Engineer: The target is a PKD domain-containing protein from Pedobacter: MKIEKLIGCLLIVAMSFVACKKTSERVIDCFGESFLLSVHVKVNEANGKQVATEVKYLGSKTISGIKWEYGDGSTESTTGLVGNHTYASAGTYTVKARVSFRDGKSSCEVDPTKNVSIQ

The starting design is a nanobody: EVQLVESGGGLVQPGGSLRLSCAASGYFTSSFTIGWYRQAPGKGREFVAAIPPGDITRYADSVKGRFTISRDNSKNTVYLQMNSLRAEDTAVYYCAALDRDDPYLTYWGQGTQVTVSS

Computed backbone of the complex, before any changes:
């Protein structure tokens, strides 16, 4: 979804009248990318509280970064598609990958998730 | 599990029309968003059109005004009417269903080839 923000009149000078023109902050629409992303979580066999996470992407846009939310309050920002985390306690957690796409100055975010059971 | 079967692909001349069908079967709820994607050789998959719940249609800019997505709930079928076809529309077209509630999961069909060539 494109989001337009009003920016003040400073950029519209020297006209016969001063008008506050709405200028858009270009936000590319990532709706279609939401189908193309998935989160995969692999639990370490030797340490069942340790996980490796990965985003798989079927599209052609550039992923600029991922902010991982591991569901226990911990986060990690990565430039690659892989995250790593060790949980302190057993439980069911929702891993969220906040995937950022960038096209020049425009950006958008898609947040695929995966539930994981930690024993 | 949702199963999706595409049909209606084929060879068509520039300026022609095709209608693709996506028949859904298995467990299928009103929370699913159904869409069409396409993939040309050597490229990633590209969004074409979707019907989210509530039937607010969405289209990629490259197809607006030429393609129309529609749903027939009595047949559990989604259609993509493609008019004014161009060579750059040549691709394998995939039907996809996204469950946005839980778990986050996309189901894909096997694809149907559309070739626009004189």
């Amino acid at each position: 979804m494109k989001i337009e923000k009003l920016i003040g009149c400073l950029l519209i000078v020297a006209m016969s009248f001063v008008a506050c023109k709405k200028t858009s902050e270009r936000v590319i629409d990532c709706f279609g990318e939401s189908f193309l992303l998935s989160v995969h979580v692999k639990v370490n066999e030797a340490n069942g509280k340790q996980v490796a996470t990965e985003v798989k992407y079927l599209g052609s846009k550039t992923i600029s970064g991922i902010k991982w939310e591991y569901g226990d309050g911990s986060t990690e920002s990565t430039t690659g598609l892989v995250g790593n985390h060790t949980y302190a306690s057993a439980g069911t957690y929702t891993v969220k990958a906040r995937v950022s796409f960038r096209d020049g100055k425009s950006s958008c975010e898609v947040d695929p998730t995966k539930n994981v059971s930690i024993q | 599990e949702v199963q999706l079967v595409e049909s209606g692909g084929g060879l068509v001349q520039p300026g022609g029309s095709l209608r693709l069908s996506c028949a859904a079967s298995g467990y299928f709820t009103s929370s699913f968003t159904i869409g069409w994607y396409r993939q040309a050789p050597g490229k990633g998959r590209e969004f074409v059109a979707a019907i989210p719940p509530g039937d607010i249609t969405r289209y990629a800019d490259s197809v607006k005004g030429r393609f129309t997505i529609s749903r027939d709930n009595s047949k559990n079928t989604v259609y993509l009417q493609m008019n004014s076809l161009r060579a750059e529309d040549t691709a394998v077209y995939y039907c996809a269903a996204l469950d946005r509630d839980d778990p986050y999961l996309t189901y894909w069909g096997q694809g149907t080839q559309v070739t626009v060539s004189s």

How does it sit?

Analyst: Structures and binding outcomes here are computed, not measured. Numbering is sequential along each chain, and residues are the binder's unless I say target.

The nanobody sits against a target helix. T33, Y37, A96, L98, T106 and W108 surround target F35, while F47, A50 and R58 meet target F31. Y37, Y104 and T106 hydrogen-bond to the target backbone at G32, S34 and F35, respectively, and R45 pairs backbones with target L58.

Engineer: The first trial changes T to R at position 33 and D to S at position 102. T33 rests on target F35; D102 grazes target N115. Does that improve predicted binding?

Analyst: No, it's roughly neutral, so the start remains the incumbent. R33 adds target F31 to its contacts, while S102 has no steady partner. Both sites seem to tolerate these changes.

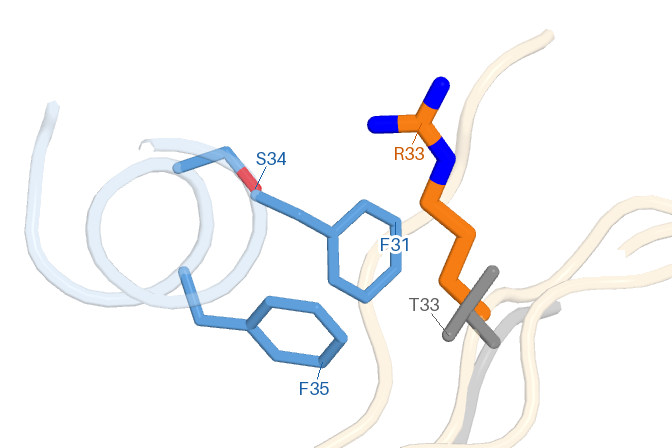
T to R at position 33 near target F31, S34 and F35, with the old side chain gray, the new orange and target residues blue. These views use one predicted model apiece and draw its polar contacts as dashes; the text counts only contacts that most of the models share.

Engineer: Next are R to E at position 100 and Y to I at position 104. R100 has no steady contact; Y104 bonds to target S34 and touches target P112. Is the interaction likely to be reinforced?

Analyst: No, likely undermined. The pose shifts, I104 loses contact and E100 only brushes target F35. Isoleucine lacks tyrosine's ring and hydroxyl, which may have anchored CDR3.

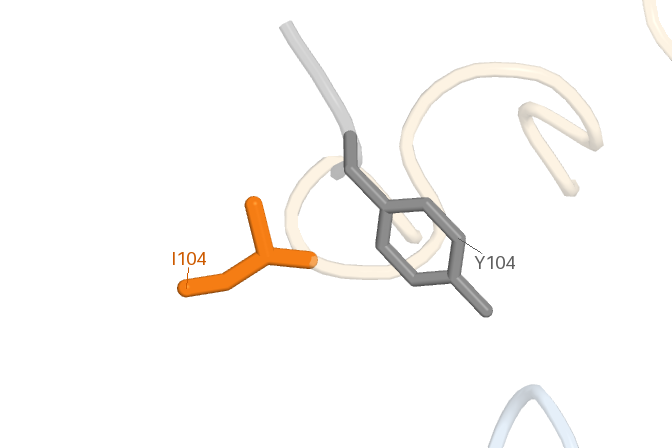
Y to I at position 104, with no target residue close enough to draw.

Engineer: How do Y to K at position 104 and T to V at position 106 look? Both old residues bond to the target helix's backbone.

Analyst: Poor; predicted binding deteriorates. K104 merely grazes target T113 and N115, and V106 target F35. Losing both hydroxyls and their bonds probably loosens the loop.

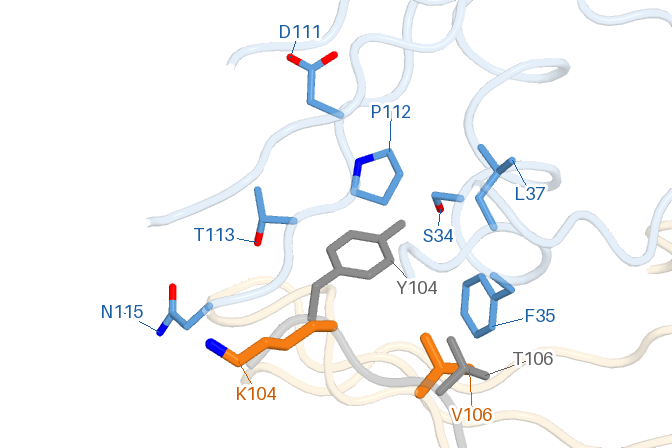
Y to K at position 104 and T to V at position 106, with target S34, F35 and P112 among those drawn.

Engineer: Take A to S at position 97, which skims target F35, and Y to L at position 104, which lies against target S34 and P112. True or false: this variant is predicted to bind less tightly than the incumbent.

Analyst: True. The pose shifts, S97 loses contact and L104 moves to target K114. Hydrophobicity alone seems insufficient at 104.

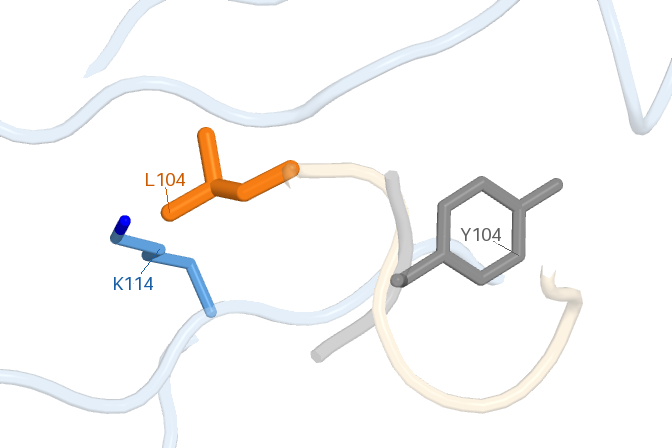
Y to L at position 104, with target K114.

Engineer: Should I expect a boost from T to S at position 33 and L to F at position 98? Both old residues touch target F35, and L98 also meets target S34.

Analyst: No, expect a steep decline. S33 loses contact, F98 keeps only target F35, and the Y104 and T106 hydrogen bonds disappear. The larger ring may crowd the helix.

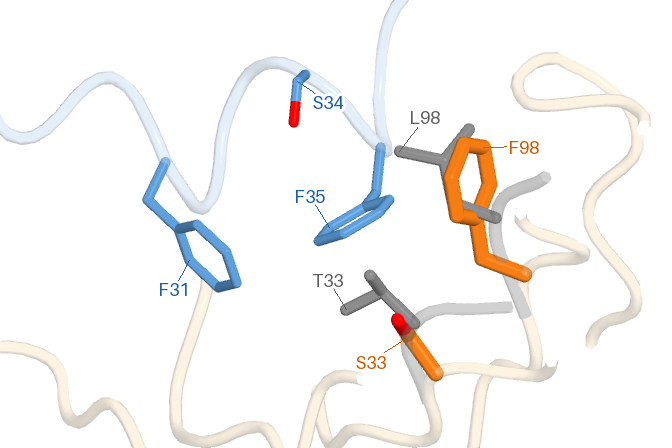
L to F at position 98 and T to S at position 33, with target F31, S34 and F35.

Engineer: Does R to S at position 58, with L to F at position 98, improve predicted binding? R58 lies on target F31, and L98 on target S34 and F35.

Analyst: No, it makes it much worse, and no reliable pose emerges. Two large declines sharing F98 make it a suspect, though shortening R58 may also cost packing.

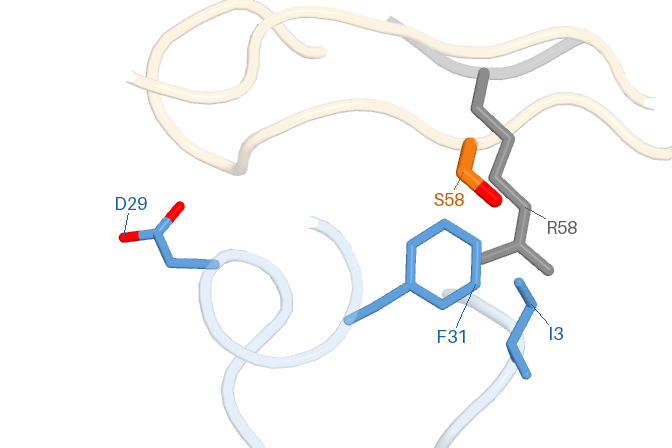
R to S at position 58, with target I3, D29 and F31.

Engineer: Are P to D at position 52 and D to P at position 102 likely to reinforce the interaction? The old residues graze target F31 and N115, respectively.

Analyst: No, likely to undermine it. D52 still skims target F31, P102 has no steady contact, and Y104 loses its bond and its packing on target P112. Proline may constrain CDR3 unfavorably.

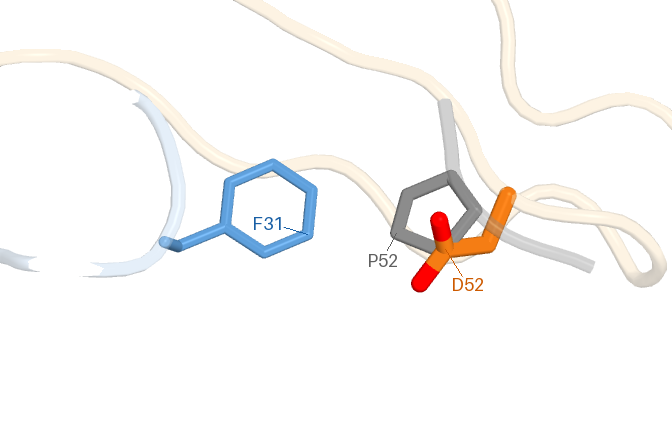
P to D at position 52, with target F31.

Engineer: How do L to I at position 98 and D to E at position 102 look? L98 spans target S34 and F35; D102 brushes target N115.

Analyst: Poor; modelled binding deteriorates. I98 retains only target F35, and E102 has no steady partner. Isoleucine branches nearer the backbone, so leucine's exact shape may matter.

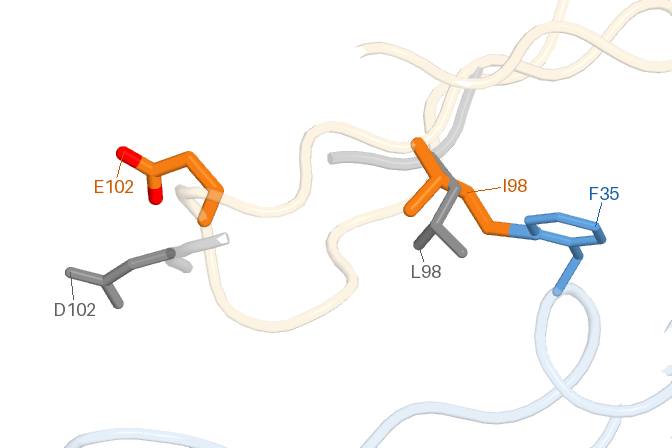
L to I at position 98 and D to E at position 102, with target F35.

Engineer: Consider T to D at position 33, on target F35, and Y to W at position 104, on target S34 and P112. True or false: predicted binding is weaker than the incumbent's.

Analyst: False; it is tighter, and this becomes the incumbent. D33 keeps its contact. W104 bonds to the backbone of target S34 and L37 and extends its packing to target V110 and D111. A broad ring with a hydrogen-bond donor plausibly bridges helix and strand, though the changes share the credit.

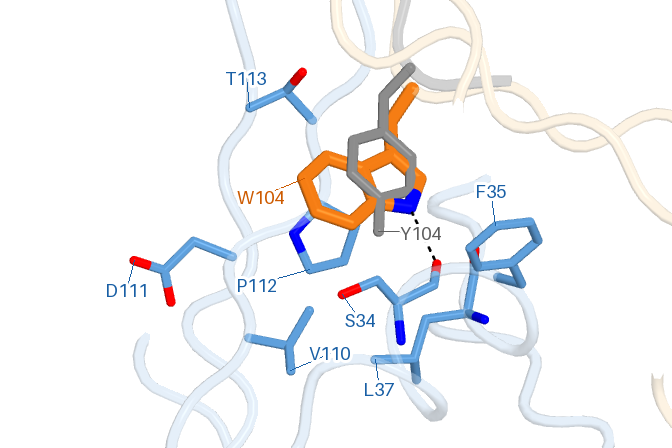
Y to W at position 104, with target S34, L37, V110, D111 and P112 among those drawn.

Engineer: Should I expect a boost from L to R at position 98 and T to F at position 106? Both touch target F35, L98 also meeting target S34 and T106 contributing a hydrogen bond.

Analyst: No, expect a decline. Both new residues touch target F35, but position 106 loses its bond and W104 loses its own. The added bulk may displace the loop.

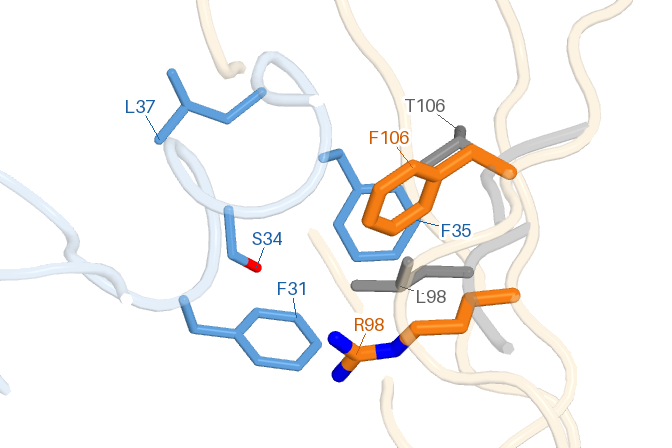
T to F at position 106 and L to R at position 98, with target F31, S34, F35 and L37.

Engineer: Do I to M at position 34 and P to N at position 103 improve predicted binding? I34 grazes target F35; P103 rests on target K114.

Analyst: Yes, and both carry forward. M34 remains peripheral, while N103 keeps the packing and bonds to target N115's backbone, which proline cannot do. That may outweigh the loss of T106's bond and W104's bond to target L37.

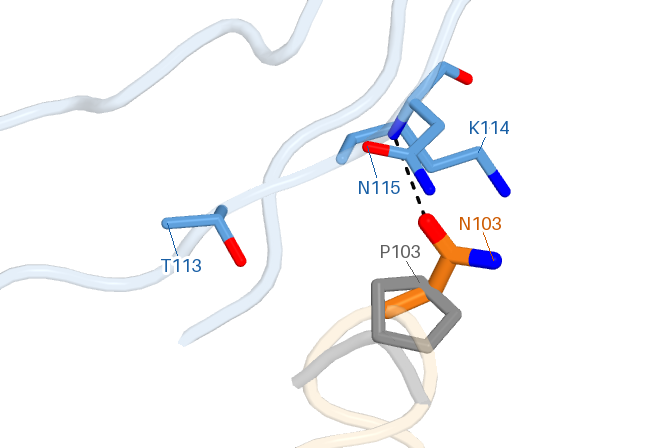
P to N at position 103, with target T113, K114 and N115.

Engineer: Is the interaction likely to be reinforced by A to L at position 96 and L to V at position 98? Both old residues sit against target F35.

Analyst: No, likely badly undermined, with no dependable pose. L96 may overfill the space for that ring, while V98 may fall short.

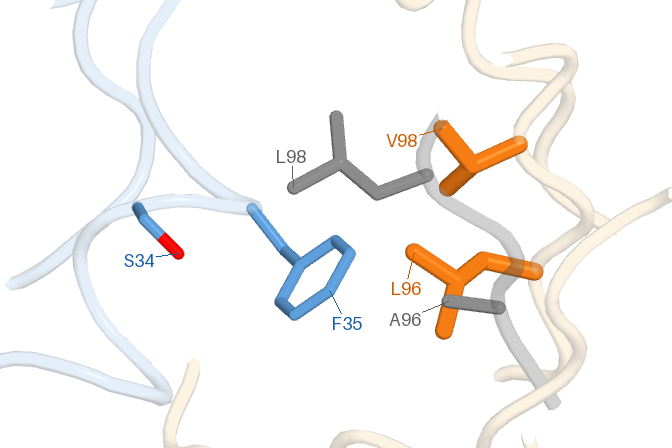
L to V at position 98 and A to L at position 96, with target S34 and F35.

Engineer: How do M to E at position 34 and T to D at position 106 look? M34 skims target F35, and T106 rests against it.

Analyst: Very poor; predicted binding deteriorates sharply. Both acids only graze target F35, and W104 loses its bond to target S34. Desolvating these charges near a hydrophobic ring is probably costly.

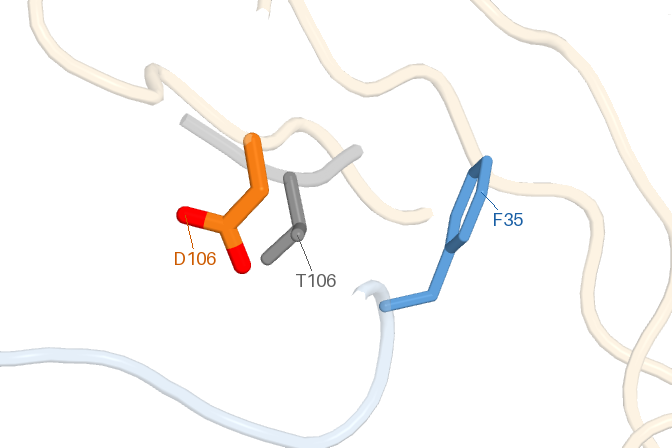
T to D at position 106, with target F35.

Engineer: Take M to Q at position 34, which brushes target F35, and D to G at position 101, which has no steady contact. True or false: this variant should bind less tightly than the incumbent.

Analyst: False; it is predicted to bind more tightly and becomes the incumbent. Q34 still only brushes the target, but the backbones of G101, D102 and W104 now bond to target T113, and D102 pairs with target K114. Glycine's flexibility may let CDR3 align with this strand, though Q34 could contribute.

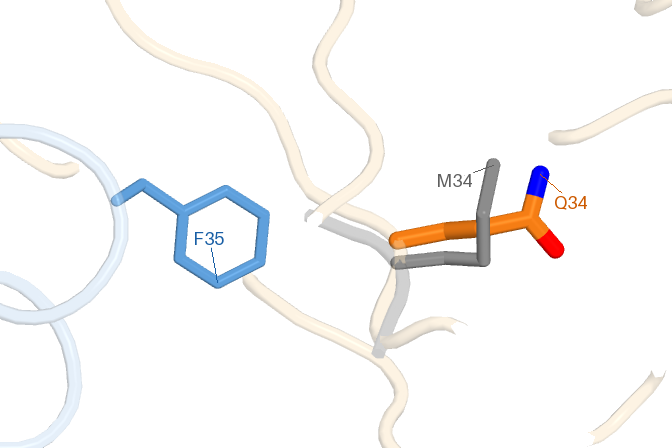
M to Q at position 34, with target F35.

Engineer: Should I expect a boost from G to E at position 35 and G to A at position 101? G35 grazes target F35; G101 bonds to target T113.

Analyst: No, expect a large decline, with no trustworthy pose. E35 may intrude on the target ring's space, and A101 may restrict the loop.

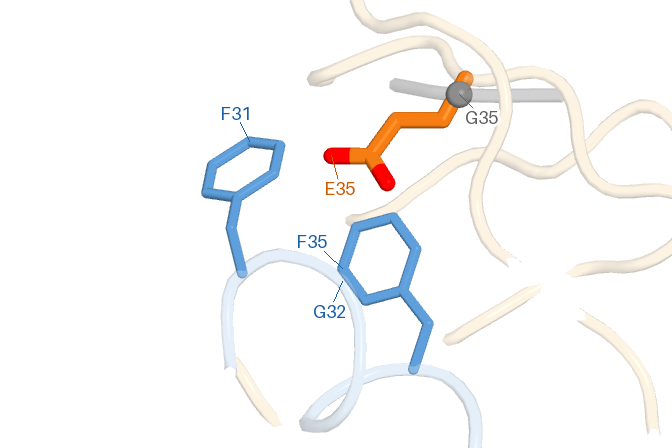
G to E at binder position 35, with target F31, G32 and F35.

Engineer: Do G to H at position 35 and R to L at position 100 improve predicted binding? G35 skims target F35, and R100 target F31 and S34.

Analyst: No, they make it far worse. H35 presses against target F31 and F35, but L100 loses contact, L98 leaves target S34 and G101 loses its bond. Histidine may wedge the partners apart.

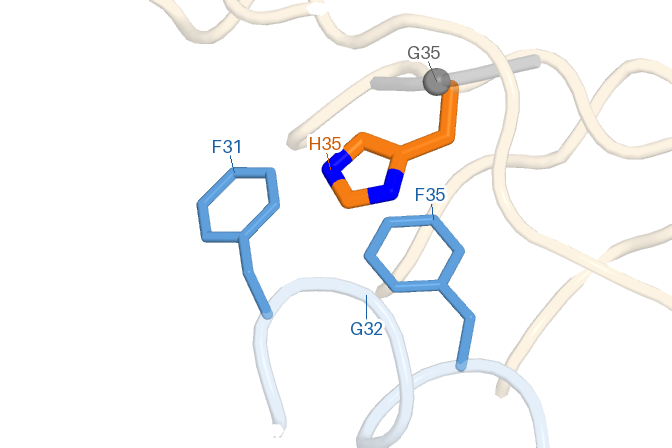
G to H at binder position 35, with target F31, G32 and F35.

Engineer: Are D to N at position 102 and T to L at position 106 likely to reinforce the interaction? D102's backbone bonds to target T113 and K114; in this incumbent, T106 again bonds to target F35.

Analyst: No, likely to undermine it. L106 packs without bonding, and G101, N102 and W104 lose their bonds to the target strand. Either change could have unsettled the loop; the contacts don't say which.

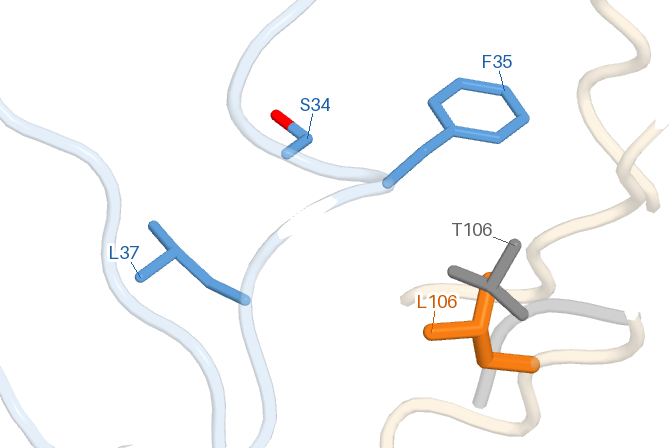
T to L at position 106, with target S34, F35 and L37.

Engineer: How do G to Q at position 35 and R to N at position 100 look? G35 lightly touches target F35, and R100 target F31 and S34.

Analyst: Very poor; predicted binding drops sharply and the pose is uncertain. Acidic, aromatic and neutral polar replacements for G35 all accompany large losses, suggesting a lack of room, although none comes alone.

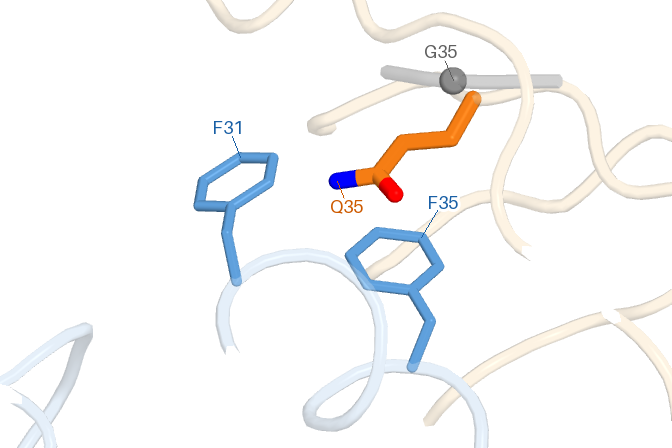
G to Q at binder position 35, with target F31 and F35.

Engineer: Consider A to I at position 50, on target F31, and T to Q at position 106, which packs against and bonds to target F35. True or false: predicted binding is weaker than the incumbent's.

Analyst: True. I50 adds target F35, and Q106 bonds to the backbone of target F35 and L37. However, Q106 no longer packs on the ring, P52 leaves target F31 and W104 loses its bond to target T113. Hydrogen bonding at 106 may not be enough without threonine's compact fit.

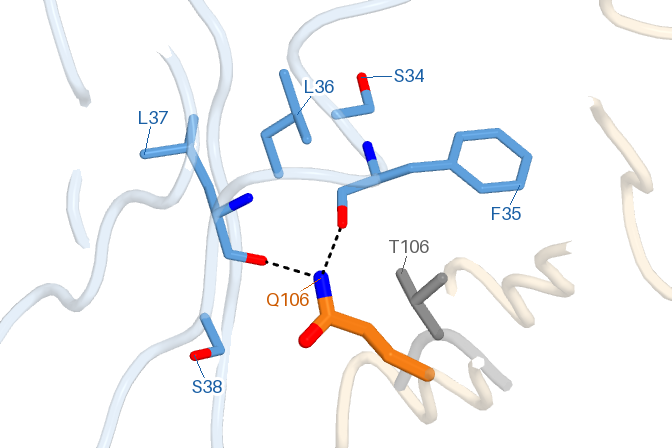
T to Q at position 106, with target S34, F35, L36, L37 and S38.

Engineer: Which design is best overall?

Analyst: The incumbent carrying D33, Q34, G101, N103 and W104, with a confidently modelled interface and far better predicted binding than the start: EVQLVESGGGLVQPGGSLRLSCAASGYFTSSFDQGWYRQAPGKGREFVAAIPPGDITRYADSVKGRFTISRDNSKNTVYLQMNSLRAEDTAVYYCAALDRGDNWLTYWGQGTQVTVSS

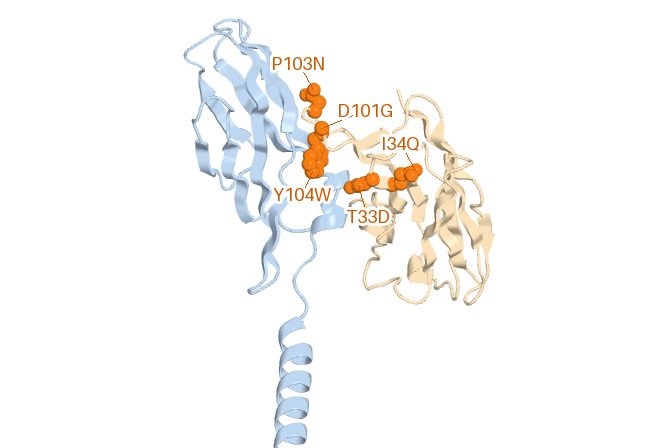
The final complex, with the target pale blue, the binder pale orange and side chains differing from the start as orange spheres.

Engineer: What does this target want from a binder?

Analyst: The predictions favor a snug pocket for target F35: small G35 and A96, leucine at 98, a compact hydroxyl-bearing T106 and aromatic Y37 and W108. Alongside it, A50, P52 and R58 meet target F31, R58 forms a salt bridge with target D29, and R45 holds target L58.

They also favor a CDR3 that bridges to target T113 through N115, with flexible G101, backbone bonds from D102, an amide at 103 and a large aromatic hydrogen-bond donor at 104. They disfavor crowding the pocket, replacing L98 or T106, and putting aliphatic residues or lysine at 104. Because the changes come in pairs, each individual preference remains an inference.